# A nanobody meets a Nif11 domain

How do you hold a surface that is both oily and acidic? The site on this target, a Nif11 domain-containing protein from Burkholderiales, mixes leucines, methionines and valines with aspartates and glutamates. A binder gains by covering nonpolar side chains, but pays for any polar group it buries without a partner.

The target: MSQAVTAFRKFANDNPEVQRELIQITEAAQGFDLTALTALAQRENFNISVQELEAFMAEMADNDELSDFELEMVAAGTPIVCGNTGL

The starting nanobody: QVQLVESGGGSVQAGGSLRLSCAASGYTSSIFAMAWFRQAPGKGDERVAVILPKSGRTNYADSVKGRFTISQDNAKNTVYLQMNSLKPEDTALYYCASMTLEGHYLGFNNWGQGTQVTVSS

Folding the sequences together gives this model.
Amino acid sequence: MSQAVTAFRKFANDNPEVQRELIQITEAAQGFDLTALTALAQRENFNISVQELEAFMAEMADNDELSDFELEMVAAGTPIVCGNTGL
Amino acid sequence: QVQLVESGGGSVQAGGSLRLSCAASGYTSSIFAMAWFRQAPGKGDERVAVILPKSGRTNYADSVKGRFTISQDNAKNTVYLQMNSLKPEDTALYYCASMTLEGHYLGFNNWGQGTQVTVSS
Repeated sequence: MSQAVTAFRKFANDNPEVQRELIQITEAAQGFDLTALTALAQRENFNISVQELEAFMAEMADNDELSDFELEMVAAGTPIVCGNTGL
Repeated sequence: QVQLVESGGGSVQAGGSLRLSCAASGYTSSIFAMAWFRQAPGKGDERVAVILPKSGRTNYADSVKGRFTISQDNAKNTVYLQMNSLKPEDTALYYCASMTLEGHYLGFNNWGQGTQVTVSS
């Protein structure tokens, strides 16, 4: 796993302001737009390429343990009920 | 690349139970997450439950917490939705979906055809 990806995960898991921004991006895309996520990481001075993040996602699909925040990110990436409210 | 087939829908009285199944085939090793959604008449889609196949971690909509349970079998190619204490409000077409990576986007890119659940009072 990339050192930059590992460092960014720790940073995000420890930082509620970053977590809120990540949730907003993921809800808006209804999924994980890796280009947008990489751009946020680079803004926060983590030198992560899109290819590194792709490799990390593939590695996580096999054997990784997600944090509670990362599970929330997956839930935020699901389609949200739209149109009519709960009426 | 991933194909999803739901089953187990039907009619049941309020207070009853049903168990839905979603069988996945194709490149199932690429599946990052599985989810159940539902569409009631005149309403938009609602996410019901999510499971991460590798860790077994789950997440539920508030409307079904304590009543519905998402699970998977030992092969991890089939997920289930156990629906208990069913209410007429749970009447909907239920879909399963798989989250996979396509290009630089990880999202729910594969959807089943759905199975109808009807709860009568």

Structures and binding effects alike are computed, not measured, and may be mistaken. Each variant mutates the nanobody and is compared with the parent, the best design so far. Numbering runs sequentially along each chain, not by an antibody scheme.

## CDR1, CDR3 and their neighbors

Q: Is F32Y with F108P an upgrade?

A: No, a large predicted downgrade. In the parent, binder Phe32 lies against target Met60, Ala61 and Val74, while binder Phe108 covers target Thr78 and Pro79. The variant yields no reliable pose. A hydroxyl in oily surroundings or a proline constraining CDR3 could be responsible.

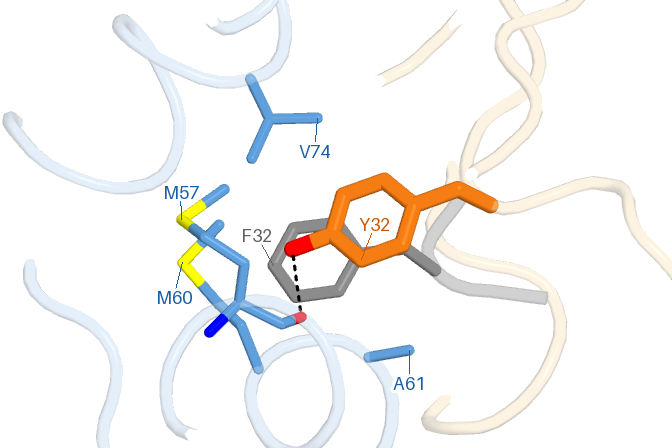
F32Y near target Met57, Met60, Ala61 and Val74, with the old side chain gray, the new one orange and target residues blue. Throughout, dashed lines are the polar contacts of just the one model drawn; the description keeps to bonds found in a majority of the models.

Q: Would F32I with G107L tighten or loosen the grip?

A: Loosen it sharply, the prediction says. Binder Gly107 only grazes target Gly31, so there may be little room for leucine, while isoleucine replaces the ring at 32. The model cannot place this variant with confidence, so contacts cannot settle the cause.

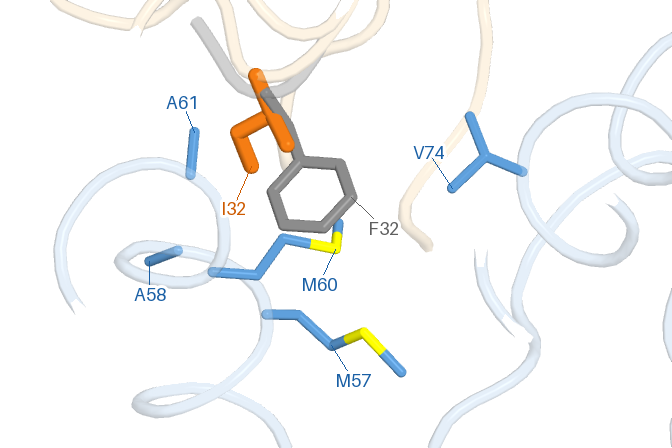
F32I near target Met57, Met60, Ala61 and Val74.

Q: After Y105Q and G107R, how well does the nanobody bind?

A: Probably less well. Binder Tyr105 rests on target Ala29 and Gly31 and hydrogen-bonds to the backbone of target Ala29 and Gln30. Glutamine trades all that for a hydrogen bond and contact with target Asp33, and the new arginine only skims the area. Losing a flat ring against exposed backbone may be the cost.

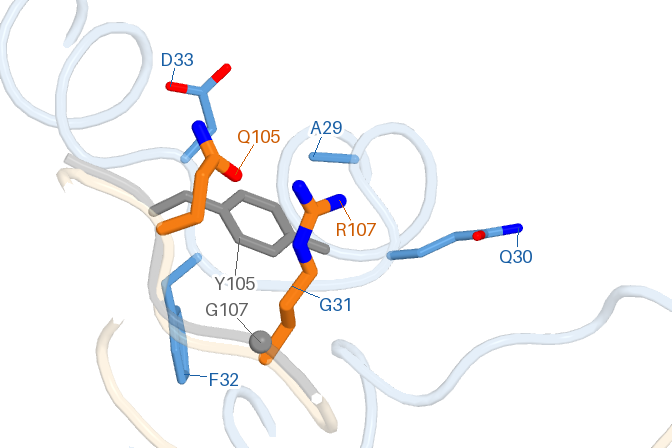
Y105Q and G107R beside the target stretch from Ala29 to Asp33.

Q: Do K54N and Y105K sacrifice binding strength?

A: Yes, predicted strength falls. Binder Lys54 touches target Ala61 and Asp62; asparagine stays by Asp62 and bonds to the Ala61 backbone. Binder Lys105 retains most of tyrosine's contacts but loses the bond to target Gln30. Binder Leu52 also leaves target Val74, so there are several suspects.

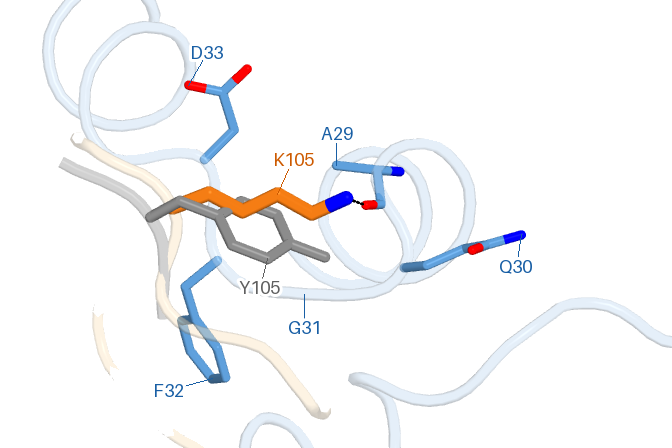
Y105K beside target Ala29, Gln30 and Gly31.

Q: Is L101F with Y105H an upgrade?

A: No, more of a sidegrade in the model. Binder Leu101 hardly reaches target Leu34 and Glu54, whereas phenylalanine meets both, plus Met57. Histidine at 105, another polar ring, preserves tyrosine's backbone bonds but loses its packing against target Ala29. Gains and losses may cancel.

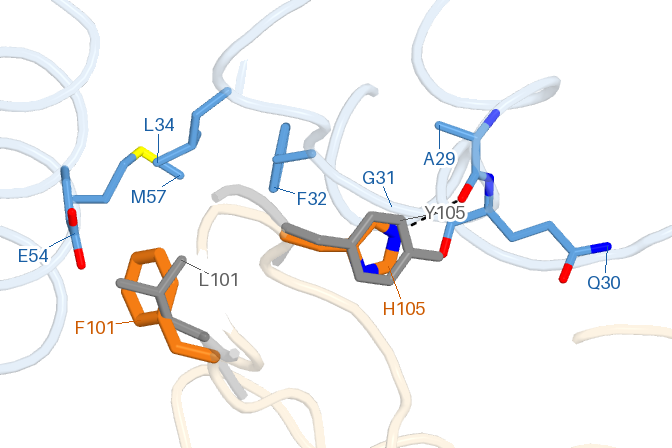
Y105H and L101F with target Ala29, Gln30, Gly31, Leu34, Glu54 and Met57.

## CDR2 and the surface around target Leu66

Q: Would V50I with R57Q tighten or loosen the grip?

A: Tighten it, by prediction. Binder Val50 just brushes target Val74 and Thr78, while the longer isoleucine settles against Val74 and Ala75. Binder Gln57 gives up arginine's salt bridge to target Asp68, keeps the Leu66 backbone bond and Leu71 contact, and adds packing against Glu65 and Leu66. Closer fit plausibly outweighs the lost charge pair. Both mutations enter the parent.

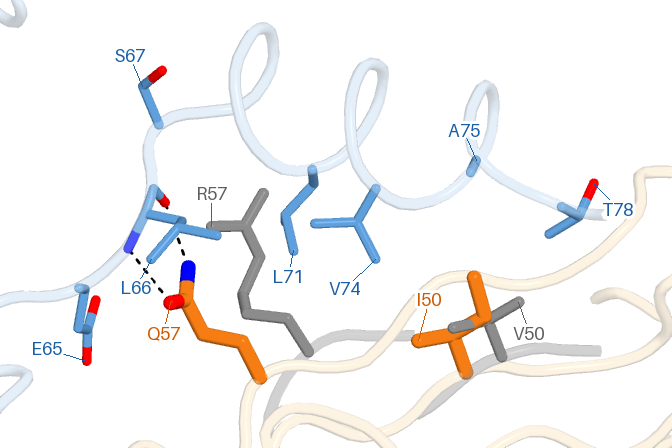
R57Q and V50I with target Glu65, Leu66, Leu71, Val74 and Ala75.

Q: After L52N and L101F, how well does the nanobody bind?

A: Probably less well. Binder Leu52 covers target Leu66 and Leu71, but asparagine scarcely reaches Leu66. Binder Phe101 extends leucine's contact with target Glu54 to Leu34, Met57 and Ala58. Since L101F also appeared in a neutral variant, suspicion falls on putting a polar amide beside leucines.

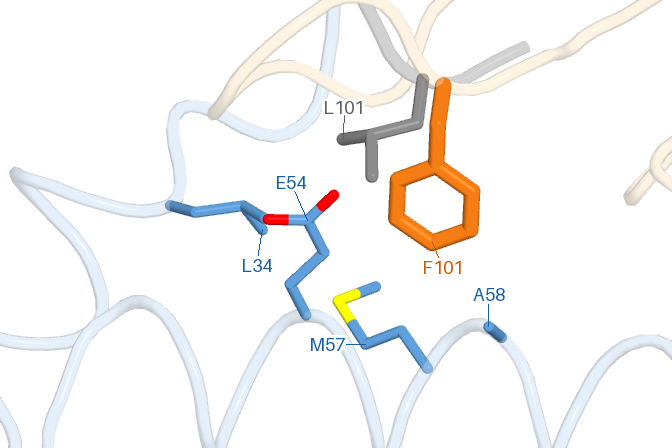
L101F with target Leu34, Glu54, Met57 and Ala58.

Q: Do L52I and Y105E sacrifice binding strength?

A: Yes, the predicted loss is large. Binder Ile52 still meets target Leu66 and Leu71, but Glu105 has no lasting contact where tyrosine held the target backbone. The pose shifts, and binder His104 loses its backbone bond to target Leu34. Adding negative charge against an acidic target is a plausible cause.

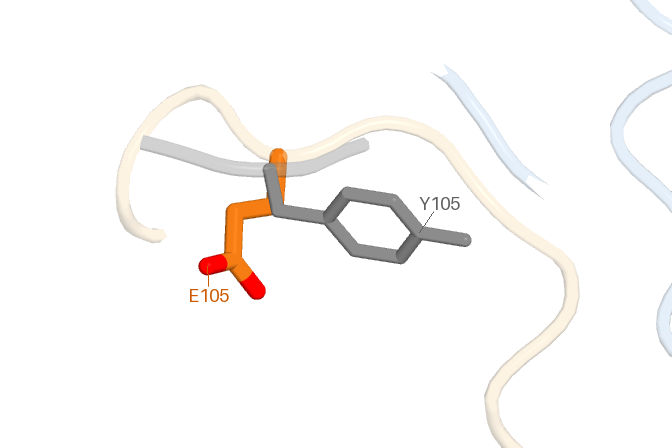
Y105E, with the old binder laid onto the new pose and no target residue close enough to draw.

Q: Is F32I with Q57R an upgrade?

A: No, a predicted downgrade. Binder Phe32 now touches target Met57 and Met60, and isoleucine keeps only Met60. The returning arginine restores its salt bridge to target Asp68 but loses glutamine's packing against Glu65 and Leu66. That fits a preference for glutamine, though both mutations could contribute.

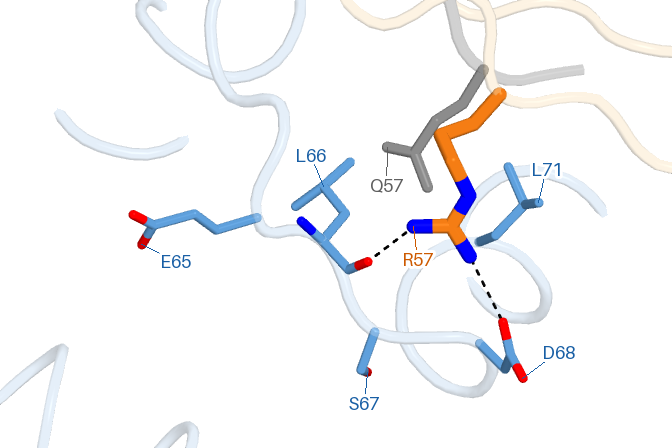
Q57R with target Glu65, Leu66, Asp68 and Leu71.

Q: Would L52W with M99I tighten or loosen the grip?

A: Loosen it greatly, in the model. The parent sets Leu52 against target Leu66 and Leu71, and Met99 against target Val74. No trustworthy pose emerges for the variant. Tryptophan may be too bulky, or branched isoleucine may not fit where flexible methionine does.

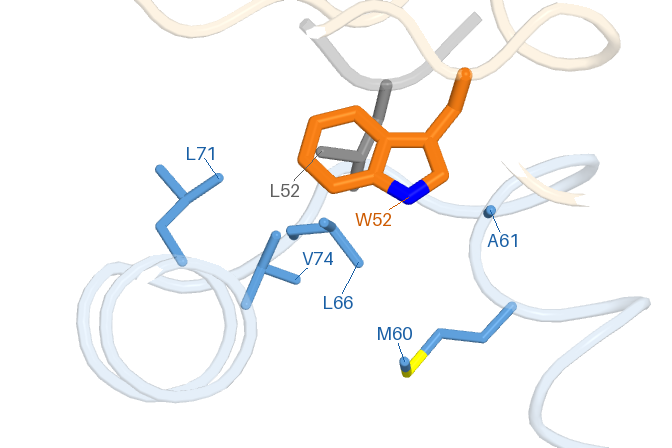
L52W near target Met60, Leu66, Leu71 and Val74.

## The target's methionines and the loops around them

Q: After K54F and L106V, how well does the nanobody bind?

A: Probably better. Binder Lys54, bonded in this parent to the backbone of target Ala58, becomes a ring resting on Ala61. Binder Val106 keeps leucine's backbone bond to target Phe32 and its contacts with Phe32 and Met57, and adds Leu34. The binder's Phe32 and Met99 also meet target Phe32, suggesting a snugger nonpolar cluster. Both mutations are carried forward.

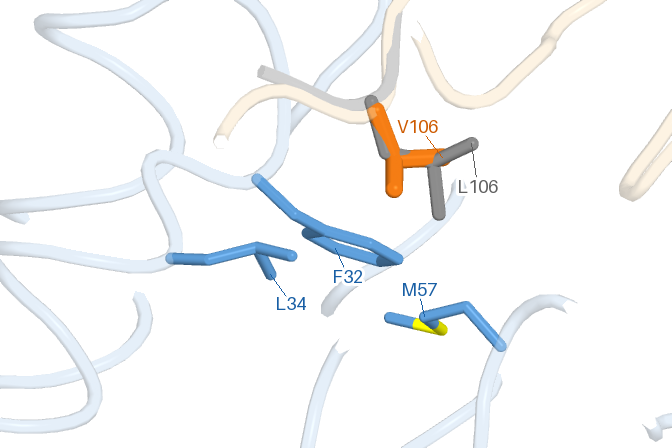
L106V with target Phe32, Leu34 and Met57.

Q: Do N59V and H104M sacrifice binding strength?

A: Yes, strength is expected to drop. Binder Asn59 only grazes target Ala75, while valine gains contact with Leu71. Methionine at 104 preserves histidine's backbone bond to target Leu34 and contact with target Val50, but loses the hydrogen bond to Glu54. Leaving that carboxylate without its partner may be the expense.

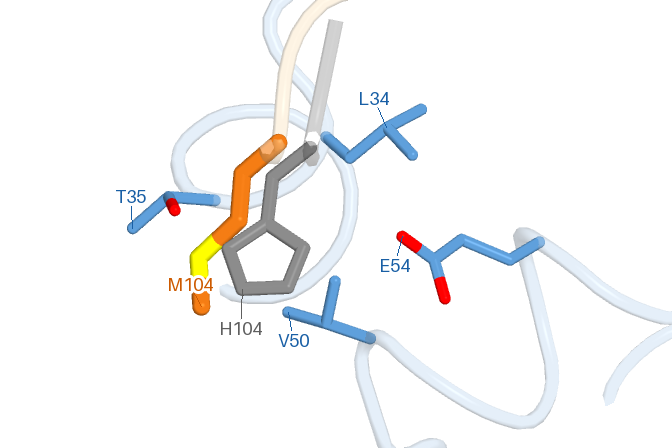
H104M with target Leu34, Thr35, Val50 and Glu54.

Q: Is F32L with F54L an upgrade?

A: No, a downgrade by prediction. At binder position 32, leucine keeps target Met57 and Met60 and gains Ala58, but loses target Phe32 and Val74. At 54, it moves from target Ala61 to the charged Asp62, a poorer partner for a hydrocarbon. Either change could account for the decline.

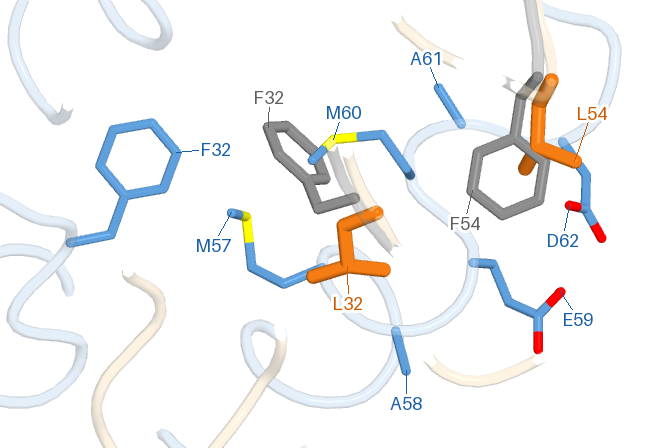
F32L and F54L with target Phe32, Met57, Met60, Ala61 and Asp62.

Q: Would N59V with G107S tighten or loosen the grip?

A: Tighten it, the model suggests. Binder Val59 again reaches target Leu71, as does binder Gln57. Serine at 107, much like glycine, only skims target Gln30 and Gly31, while neighboring Tyr105 gains contact with target Asp33. The different result with N59V casts more suspicion on H104M, although serine may also be helping here. N59V and G107S join the parent.

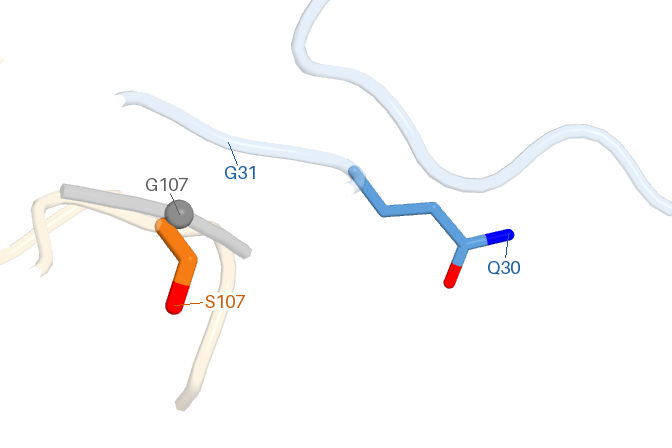
G107S beside target Gln30 and Gly31.

Q: After F32I and N109L, how well does the nanobody bind?

A: Probably about as well as before. Binder Ile32 only brushes target Met57 and Met60, giving up the ring's broader contacts, and position 109 makes no lasting contact with either side chain. Binder Ser107 gains hydrogen bonds to the backbone of target Gln30 and Gly77, which might compensate.

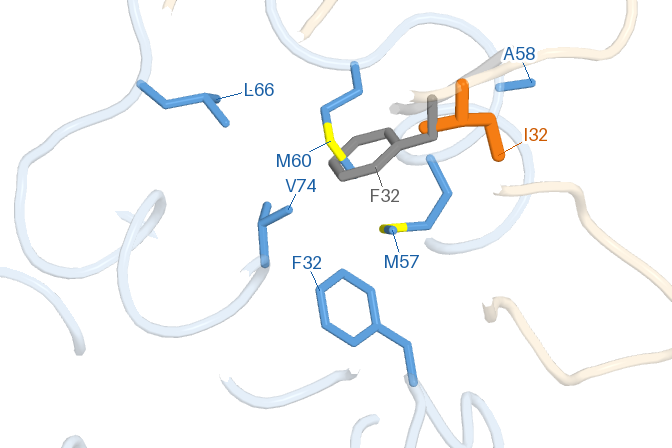
F32I near target Phe32, Met57, Met60 and Val74.

Q: Do F32I and L101R sacrifice binding strength?

A: No, predicted strength is preserved. Isoleucine again makes only glancing contact, while binder Arg101 keeps leucine's contact with target Glu54 and adds a salt bridge to it. The charge pair may offset lost packing, or this parent may simply depend little on the ring at 32.

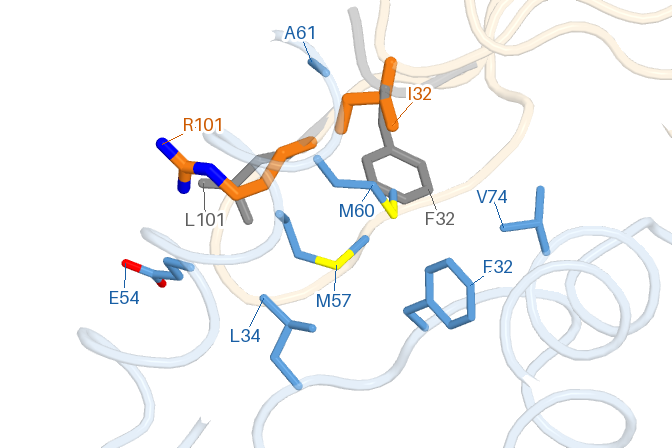
F32I and L101R with target Phe32, Glu54, Met57 and Met60.

## The flanks and center of the site

Q: Is Q57K with H104S an upgrade?

A: No, a steep predicted downgrade. Binder Lys57 loses glutamine's bond to the target Leu66 backbone and hardly touches Leu66 or Leu71. Binder Ser104 retains the backbone bond to target Leu34 but reaches neither Val50 nor Glu54. Weakening both flanks at once probably explains the size of the loss.

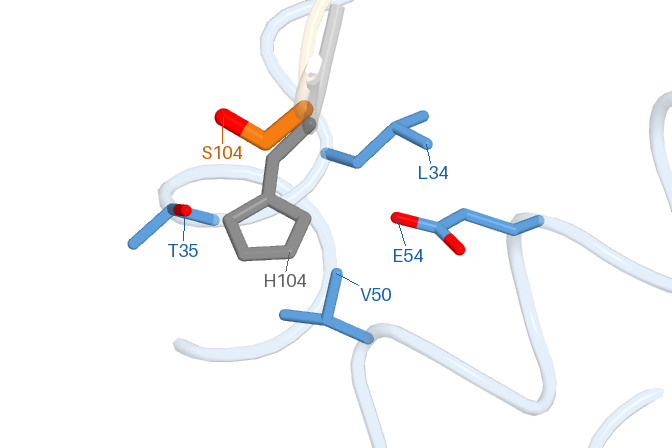
H104S with target Leu34, Thr35, Val50 and Glu54.

Q: Would A33W with V59A tighten or loosen the grip?

A: Loosen it markedly, by prediction. Binder Ala33 just grazes target Val74, whereas tryptophan meets target Phe32, Met57, Met60 and Val74. But the binder's own Phe32 loses most of those same partners, and Ala59 gives up target Leu71. Tryptophan seems to displace existing packing more than add to it.

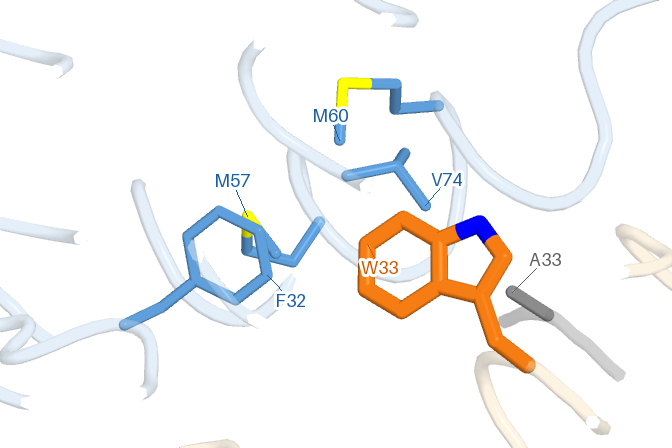
A33W with target Phe32, Met57, Met60 and Val74.

## What this target wants

The best design carries V50I, K54F, R57Q, N59V, L106V and G107S. It is predicted to bind far better than the start, with a confidently modelled interface.

Its sequence: QVQLVESGGGSVQAGGSLRLSCAASGYTSSIFAMAWFRQAPGKGDERVAIILPFSGQTVYADSVKGRFTISQDNAKNTVYLQMNSLKPEDTALYYCASMTLEGHYVSFNNWGQGTQVTVSS

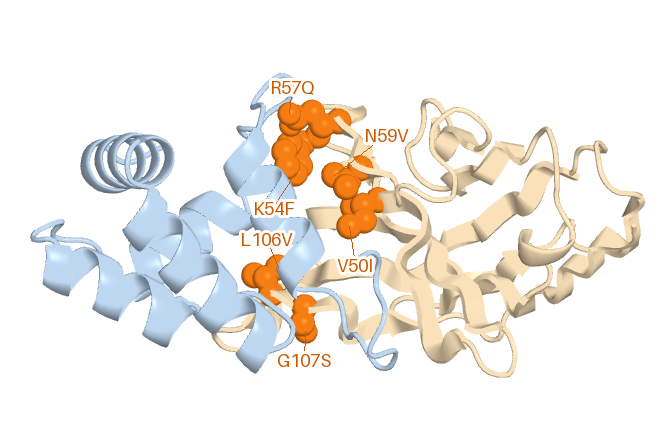
The final complex, with the target pale blue, the binder pale orange and side chains that differ from the start as orange spheres.

Mutations came in pairs, so individual preferences remain inferences. In CDR2, the predictions favor nonpolar coverage: Ile50 on target Val74, Leu52 on Leu66, Val59 on Leu71, and Phe54 on Met60, Asp64 and Leu66. Neutral Gln57 supplies both packing and a bond to the target backbone.

In the center, they favor compact Val106 against target Phe32, Leu34 and Met57, with binder Phe32 and Met99 completing the cluster. Isoleucine at 32 can be tolerated, depending on context. CDR3 fares best with His104 bonding to target Glu54, a polar ring at 105 and a small residue at 107, while 101 is permissive. Binder Phe37, Phe108 and Trp111 cover target Pro79.

The predictions discourage tryptophan at 33 or 52, a polar residue at 52, an acid at 105 and bulk at 107. Despite the target's acidity, they favor close fit over added positive charge.